Designing a nanobody against ParE

The target is ParE, a plasmid stabilization system protein from Hyphomicrobiales. Its site spans helix, loop and strand, mixing hydrophobic side chains with polar ones.

Target sequence: MKVTVSPDAREYITTEGRYLRARHPGAARQFLDDVKKLRQALSQFPEMGRQTDEMPAPGVLRFVMGSYLVDYEVGEDEVVILKMRHGRQRPPSVEIEDDFDYEDDASRRFDGP

Starting nanobody (VHH) sequence: EVQLVESGGGLVQAGGSLRLSCAASGFTDIFYYMGWYRQAPGKQRVVVASIFSGGGTNYPDSVKGRFTISRDNAKNTVYLQMNSLKPEDTAVYYCAKGDLGSGDIDHWGQGTQVTVSS

Modelled complex:
């Protein structure tokens, strides 16, 4: 089944990847690899998530991906990743990330905190 | 090294209940599922319950409504509650760990015998 990523979810993934790269390059690589694995798993197991009270809409499920909550919709021909967010409180350092340019170079590493 | 250790099998009368446990250790994957499979004599091993790492569950029609898979994250243990047992549920029950990317089972437990007498 085809898996697509909404603009909101794509923006979150880009921002989180940048945040992690500035603090812990190994965690950034793992996060991006987990996103790739998430898409592969949803393609094969679109019903692997569960319905939650927070999003009680038909066809919308949530998958817990480590510390992240992934909300997605199962349609006829595709799965759409609607939203991703962190499930727990996070240190306030997102503003520092606004000055950091994102580069998708697998050989590049970022120092963590 | 992944370890899956089943327990809770035994002899039970038809209509009875039994709870299987699978103590799991030795992995940190977040894209996996756990499952219970059974193999009756002379038959292929077949799935009877699955629980995804994200919390979703799945059952074949033959056990739906009678079997419940659950997970205790603190104990890293997966359970199979079997109610309204029938003689045709007699089998060796295996705990298994599968990979969500490939869908393949990558580890099996040793199995535990469940015998349902009429």
């Amino acid at each position: 089944m085809k898996v697509t990523v909404s603009p909101d979810a794509r923006e979150y993934i880009t921002t989180e990847g940048r945040y992690l790269r500035a603090r812990h390059p190994g965690a950034a690589r793992q996060f991006l690899d987990d996103v790739k694995k998430l898409r592969q798993a949803l393609s094969q197991f679109p019903e692997m998530g569960r319905q939650t009270d927070e999003m009680p809409a038909p066809g919308v499920l949530r998958f817990v991906m480590g510390s992240y909550l992934v909300d997605y919709e199962v349609g006829e021909d595709e799965v759409v990743i609607l939203k991703m967010r962190h499930g727990r409180q996070r240190p306030p350092s997102v503003e520092i990330e606004d000055d950091f340019d994102y580069e998708d170079d697998a050989s590049r590493r970022f120092d963590g905190p | 090294e992944v370890q899956l250790v089943e327990s809770g099998g035994g002899l039970v009368q038809a209509g009875g209940s039994l709870r299987l446990s699978c103590a799991a250790s030795g992995f940190t994957d977040i894209f996996y599922y756990m499952g219970w499979y059974r193999q009756a004599p002379g038959k292929q091993r077949v799935v009877v319950a699955s629980i995804f790492s994200g919390g979703g569950t799945n059952y074949p029609d033959s056990v739906k409504g009678r079997f419940t898979i659950s997970r205790d994250n603190a104990k890293n243990t997966v359970y199979l509650q079997m109610n309204s047992l029938k003689p045709e549920d007699t089998a060796v029950y295996y705990c298994a760990k599968g990979d969500l990317g490939s869908g393949d089972i990558d580890h099996w437990g040793q199995g535990t015998q469940v015998t349902v007498s009429s």

Numbering is sequential along each chain, and substitutions always belong to the binder. Initially, the binder's I30 and F31 (CDR1) cover a patch around target M65, F52 (CDR2) meets target F45 and M48, and L100 (CDR3) meets target F45 and F63. All structures and binding outcomes here are computed, not measured.

1. Suppose F31Y/G55F were present. Would predicted binding be poorer? Yes, poorer. In the starting design, F31 nestles among target D34, K37, L38, F63 and M65, while G55 in CDR2 grazes target M48 and R50. The variant cannot be placed reliably, perhaps because the added hydroxyl or ring lacks room.

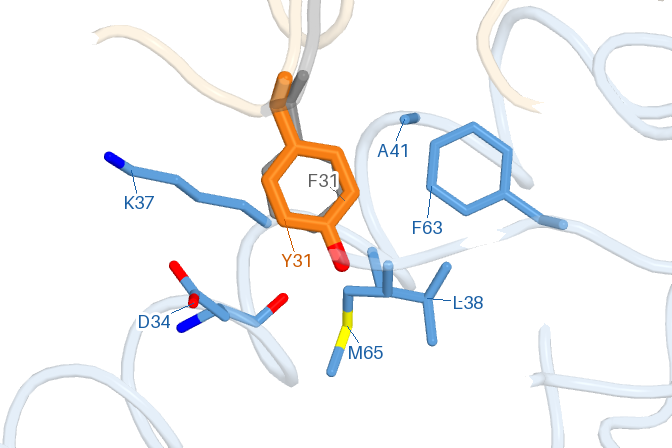
F31Y is overlaid on the earlier pose, with the old side chain gray, the new one orange, and target residues including L38, F63 and M65 blue. Dashes in these pictures mark polar contacts in a single prediction; the discussion ignores those that don't recur across predictions.

2. Up, down or flat: how does G54Q/D104E affect predicted binding? Up, by a lot. Where glycine only brushed the target, Q54 in CDR2 lies against target F63 and V64 and hydrogen-bonds to the V64 backbone, a natural partner for an amide. Position 104 in CDR3 makes no steady contact either way. The new contacts may outweigh several lost elsewhere, including binder G56's backbone bond to target M48, though neither substitution is tested alone. Both enter the running best.

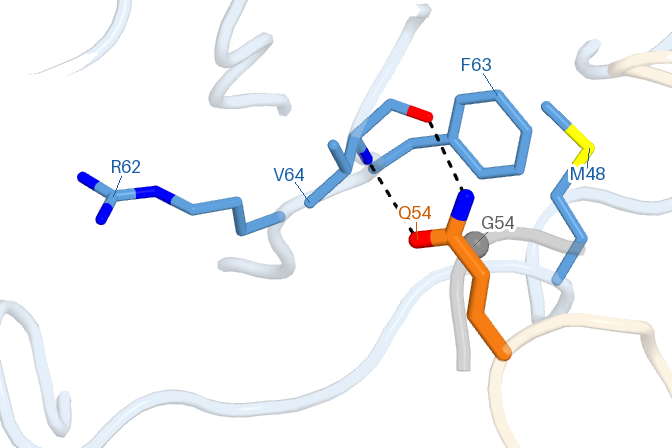
G54Q is shown beside target M48, R62, F63 and V64.

3. Is it true, as my colleague thinks, that F52Y/I105V is predicted to bind more poorly than the running best? No, it is predicted to bind more strongly. Either ring at 52 touches target F45, E47 and M48, and position 105 in CDR3 has no lasting contact, so the contacts leave the gain unexplained. Both substitutions carry forward.

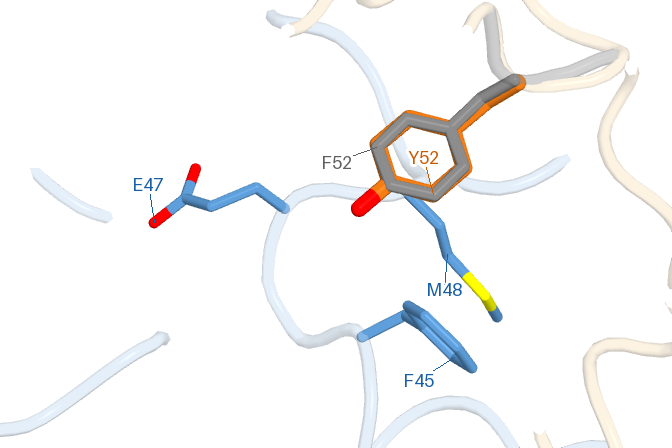
F52Y is shown beside target F45, E47 and M48.

4. Suppose F31L/Y52L/L100G/G101A were present. Would this be a poorer binder? Yes, a far poorer one is predicted, with no dependable pose. It gives up two interface rings and the leucine against target F45, and alters a glycine whose backbone bonds to target Q44. Lost hydrophobic surface is a plausible cause.

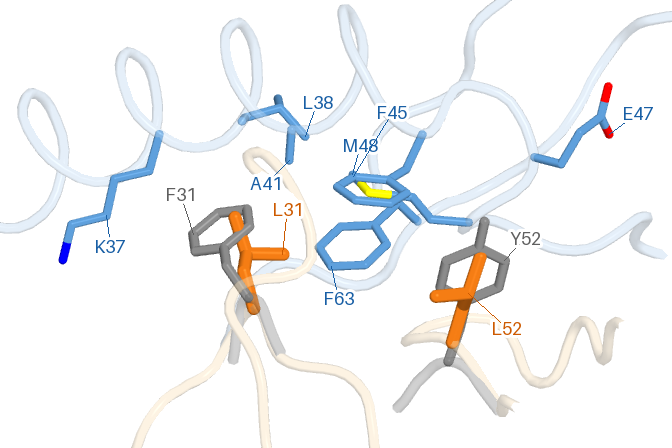
F31L and Y52L are overlaid on the earlier pose near target L38, F45, M48 and F63.

5. Does Y52F/G56A send predicted binding up, down or leave it flat? Down. The ring at 52 keeps its partners, A56 in CDR2 skims target E47, and binder L100 gains contact with target A41. Nothing here clearly explains the decline.

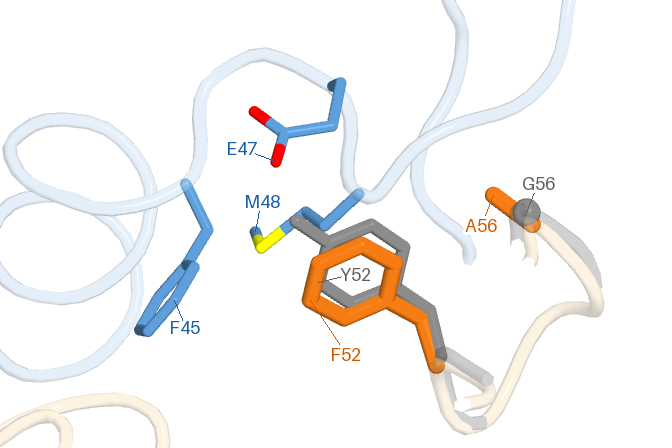
Y52F and G56A appear with target F45, E47 and M48.

6. My colleague expects Y33E/Y52L/Q54M/G101S to weaken binding. Does the prediction agree? Yes, and the loss is large. No reliable pose emerges. Methionine cannot reproduce Q54's bond to target V64, leucine removes a ring, and E33 in CDR1 may put charge near target F45. Any of these could contribute.

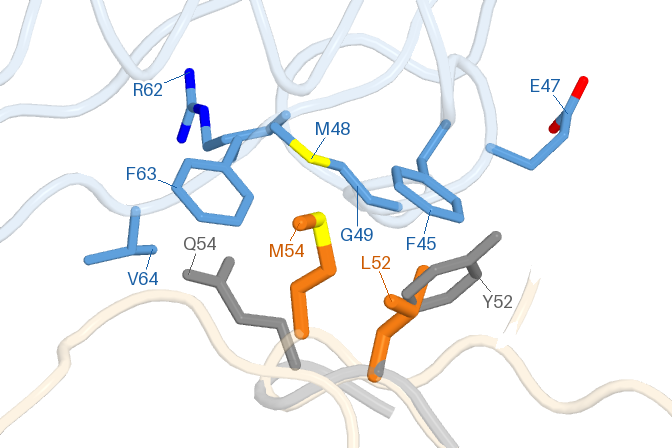
Q54M and Y52L are overlaid on the earlier pose near target F45, M48, F63 and V64.

7. Suppose the binder carried Y33A/Y52F/G56A/G101V. Would predicted binding suffer? No, it improves. G101 offered just a backbone bond to target Q44, whereas V101 keeps that, adds another to target Q40, and rests against target K37 and Q40. Binder L100 gains a backbone bond to target Q44, binder F31 reaches target M48, and position 33 loses its faint touch on target F45. Since Y52F/G56A alone fares worse, the benefit appears to involve Y33A, G101V or both. All four join the running best.

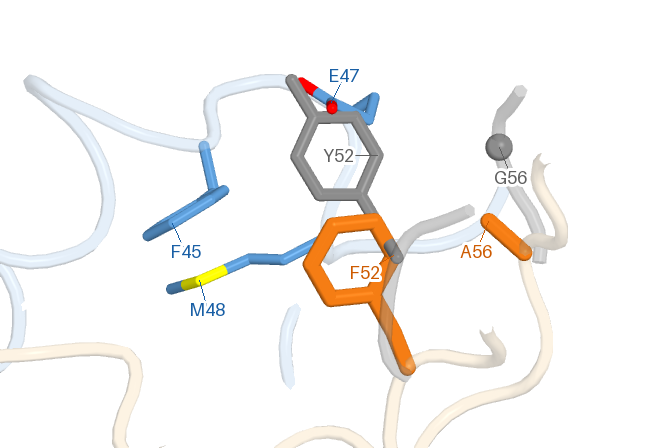
Y52F and G56A are drawn with target F45, E47 and M48.

8. Up, down or flat: what is predicted for F31I/S102G? Sharply down. F31 had spanned target residues from D34 on the helix to M65 on the strand, while S102 in CDR3 only grazed target Q44. The variant's pose is uncertain, but a shorter, branched isoleucine may fill the ring's space poorly.

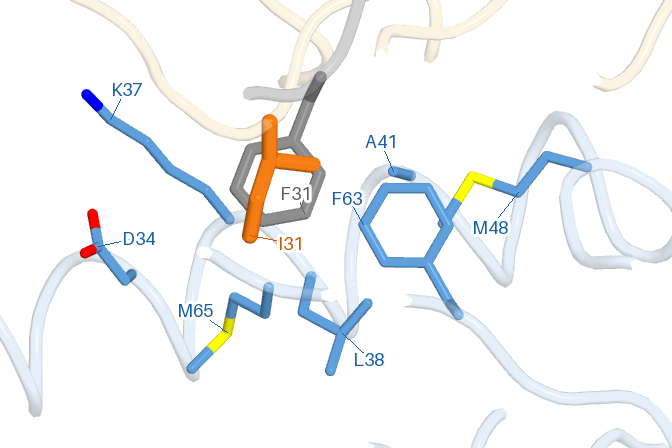
F31I appears among target D34, K37, L38, M48, F63 and M65.

9. Is my colleague correct that Q54N/N58Y lowers predicted binding? Yes, greatly. The pose shifts, and N54 leaves target F63 and V64 to touch G49 and hydrogen-bond with M48 and R50 in the target's loop. Binder L100 loses target M48, while position 58 in CDR2 stays uninvolved. One carbon shorter than glutamine, asparagine may not reach the strand.

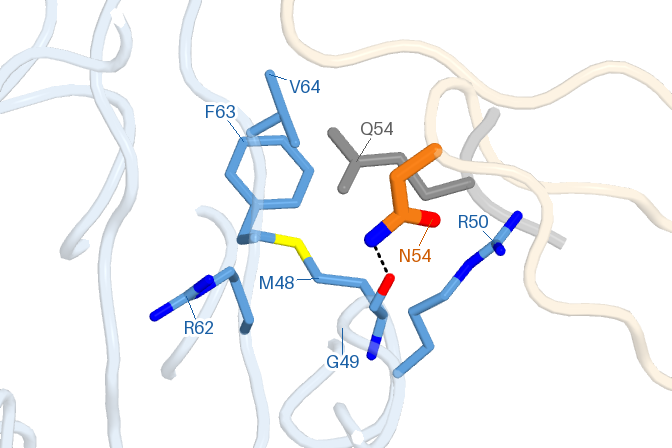
Q54N appears with target M48, G49, R50, F63 and V64.

10. Suppose F52Y/L100V were present. Would modelled binding be poorer? Yes, much poorer. V100 touches target A41 and F45 but lacks leucine's contact with target M48 and backbone bond to target Q44. Binder Y52 loses target E47, and binder F31 loses target M48. Valine's branching next to the backbone may fit badly.

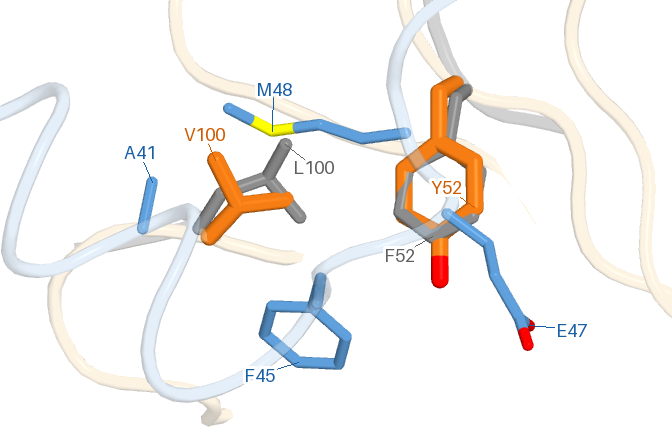
L100V and F52Y appear with target A41, F45, E47 and M48.

11. Up, down or flat: where does Q54F/V101A take predicted binding? Far down. In a shifted pose, F54 meets target F45, M48 and F63 but cannot supply the side-chain bond to target V64. A101 has no steady hold on the helix, and binder F52 loses target E47 and M48. The added ring apparently cannot compensate.

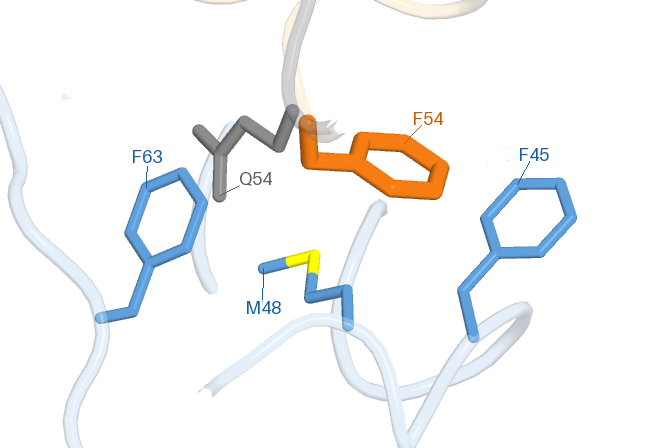
Q54F appears with target F45, M48 and F63, the old binder overlaid on the new pose.

12. My colleague thinks L100D/S102N binds more poorly than the running best. Would you agree? Yes, far more poorly by prediction. The variant finds no trustworthy placement. L100 had lain against target F45 and M48, a nonpolar surface where burying a charged aspartate would probably be costly.

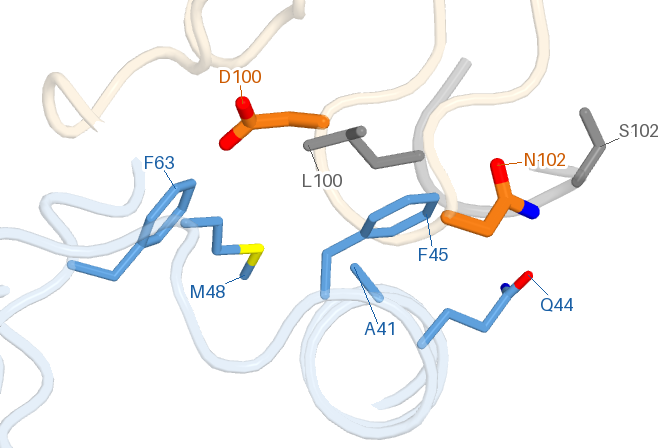
L100D and S102N are overlaid on the earlier pose near target Q44, F45 and M48.

13. Suppose T28L/L100V were introduced. Would expected binding weaken? Yes, it would. Position 28 in CDR1 has no steady contact before or after. V100 again trades target M48 and the Q44 bond for target A41, strengthening the suspicion that leucine's shape matters.

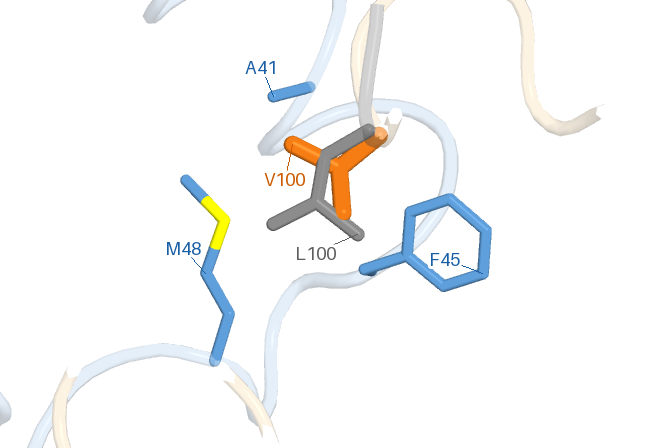
L100V is shown beside target A41, F45 and M48.

14. Up, down or flat: how does T28I/I30L/F31H/G103E affect computed binding? Steeply down, with no reliable pose. Previously I30 touched target M65, and G103 in CDR3 brushed target Q44 and F45. Polar histidine may suit F31's largely hydrophobic niche poorly, but four simultaneous substitutions obscure the cause.

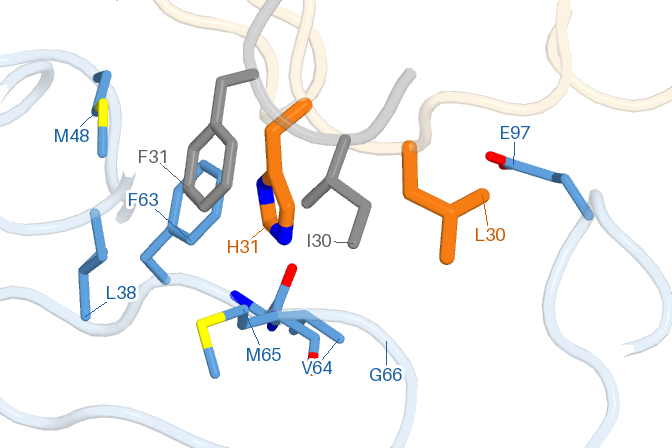
F31H and I30L are overlaid on the earlier pose near target L38, M48, F63 and M65.

15. Is I30K/F52Y/Q54S/L100I a poorer binder, as my colleague suspects? Yes, it is predicted to be much poorer, and its placement is unresolved. Lysine brings charge to a position that contacted target M65, serine may fall short of target V64, and isoleucine reshapes the side chain facing target F45.

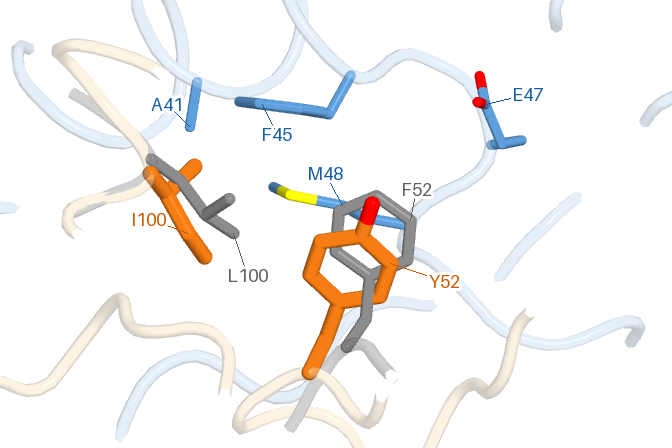
L100I and F52Y appear with target A41, F45, E47 and M48.

16. Suppose I30L/F52Y were present. Would predicted binding be poorer? No, about as good as before. The pose shifts, but L30 still meets target M65, and Y52 keeps the ring's partners while adding a hydrogen bond to target E47. That bond may merely replace bonds to water. The running best stays unchanged.

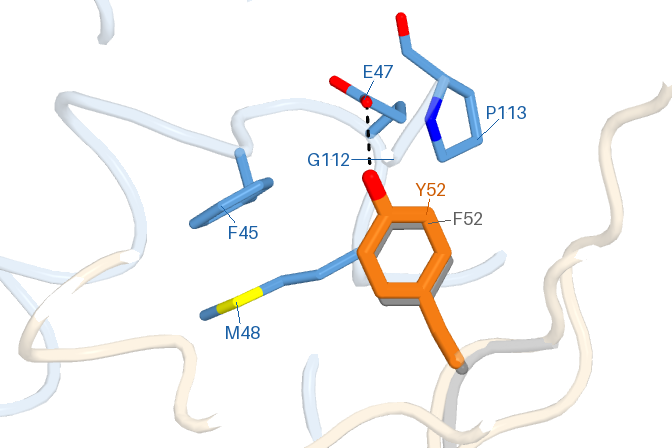
F52Y appears with target F45, E47 and M48, the old binder overlaid on the new pose.

17. Up, down or flat: what does L100I/S102T do to predicted binding? Down, considerably. T102 grazes target Q44 as serine did. Like valine, I100 touches target A41 and F45 while losing target M48 and the Q44 bond, and binder F31 and F52 also shed contacts. Isoleucine matches leucine in size, which suggests that branch position matters.

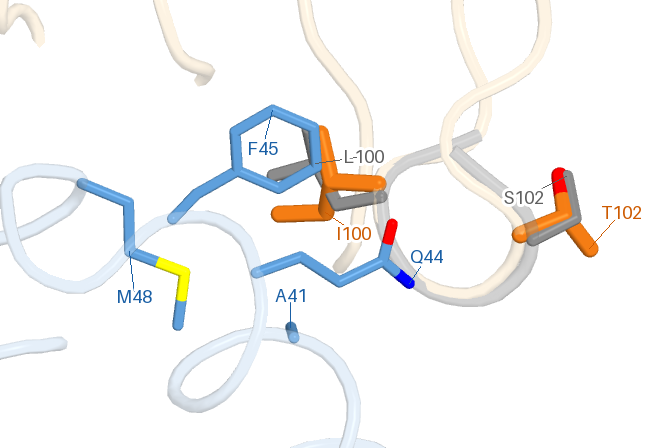
L100I and S102T appear with target A41, Q44, F45 and M48.

18. My colleague believes I30V/V101Y binds more poorly. Is that the prediction? Yes, by a wide margin, and no dependable pose is found. Tyrosine may be too bulky where V101 sat against target K37 and Q40, and the shorter V30 may reach target M65 less well.

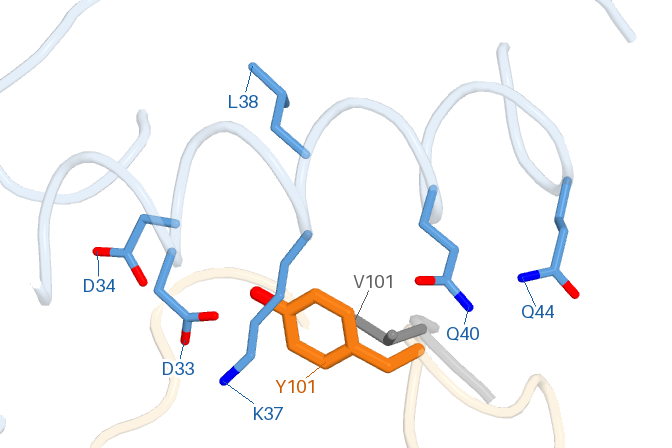
V101Y is overlaid on the earlier pose near target K37, Q40 and Q44.

The best design overall comes from trial 7. It carries Y33A/G54Q/G56A/G101V/D104E/I105V relative to the start and is predicted to bind far better, with a confidently modelled interface.

Final sequence: EVQLVESGGGLVQAGGSLRLSCAASGFTDIFYAMGWYRQAPGKQRVVVASIFSQGATNYPDSVKGRFTISRDNAKNTVYLQMNSLKPEDTAVYYCAKGDLVSGEVDHWGQGTQVTVSS

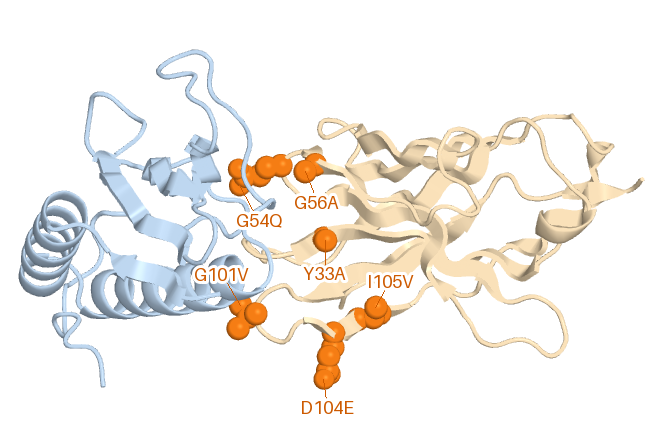
The final complex shows the target in pale blue and the binder in pale orange, with side chains that differ from the start as orange spheres.

Against this target, the predictions favor a hydrophobic core flanked by hydrogen bonds. The binder's core is phenylalanine at 31 against target L38, M48, F63 and M65, an aliphatic residue at 30 beside target M65, phenylalanine or tyrosine at 52 over target F45, E47 and M48, and leucine at 100 against target F45 and M48. On the flanks, they favor glutamine at 54, long enough to bond to the target's V64 backbone, and a compact valine at 101, with the CDR3 backbone bonding to target Q40 and Q44.

They disfavor designs that replace F31 or Q54, remove the ring at 52, put valine, isoleucine, glycine or aspartate at 100, or swap V101 for alanine or tyrosine. Because every trial combines substitutions, these preferences for single positions remain inferences.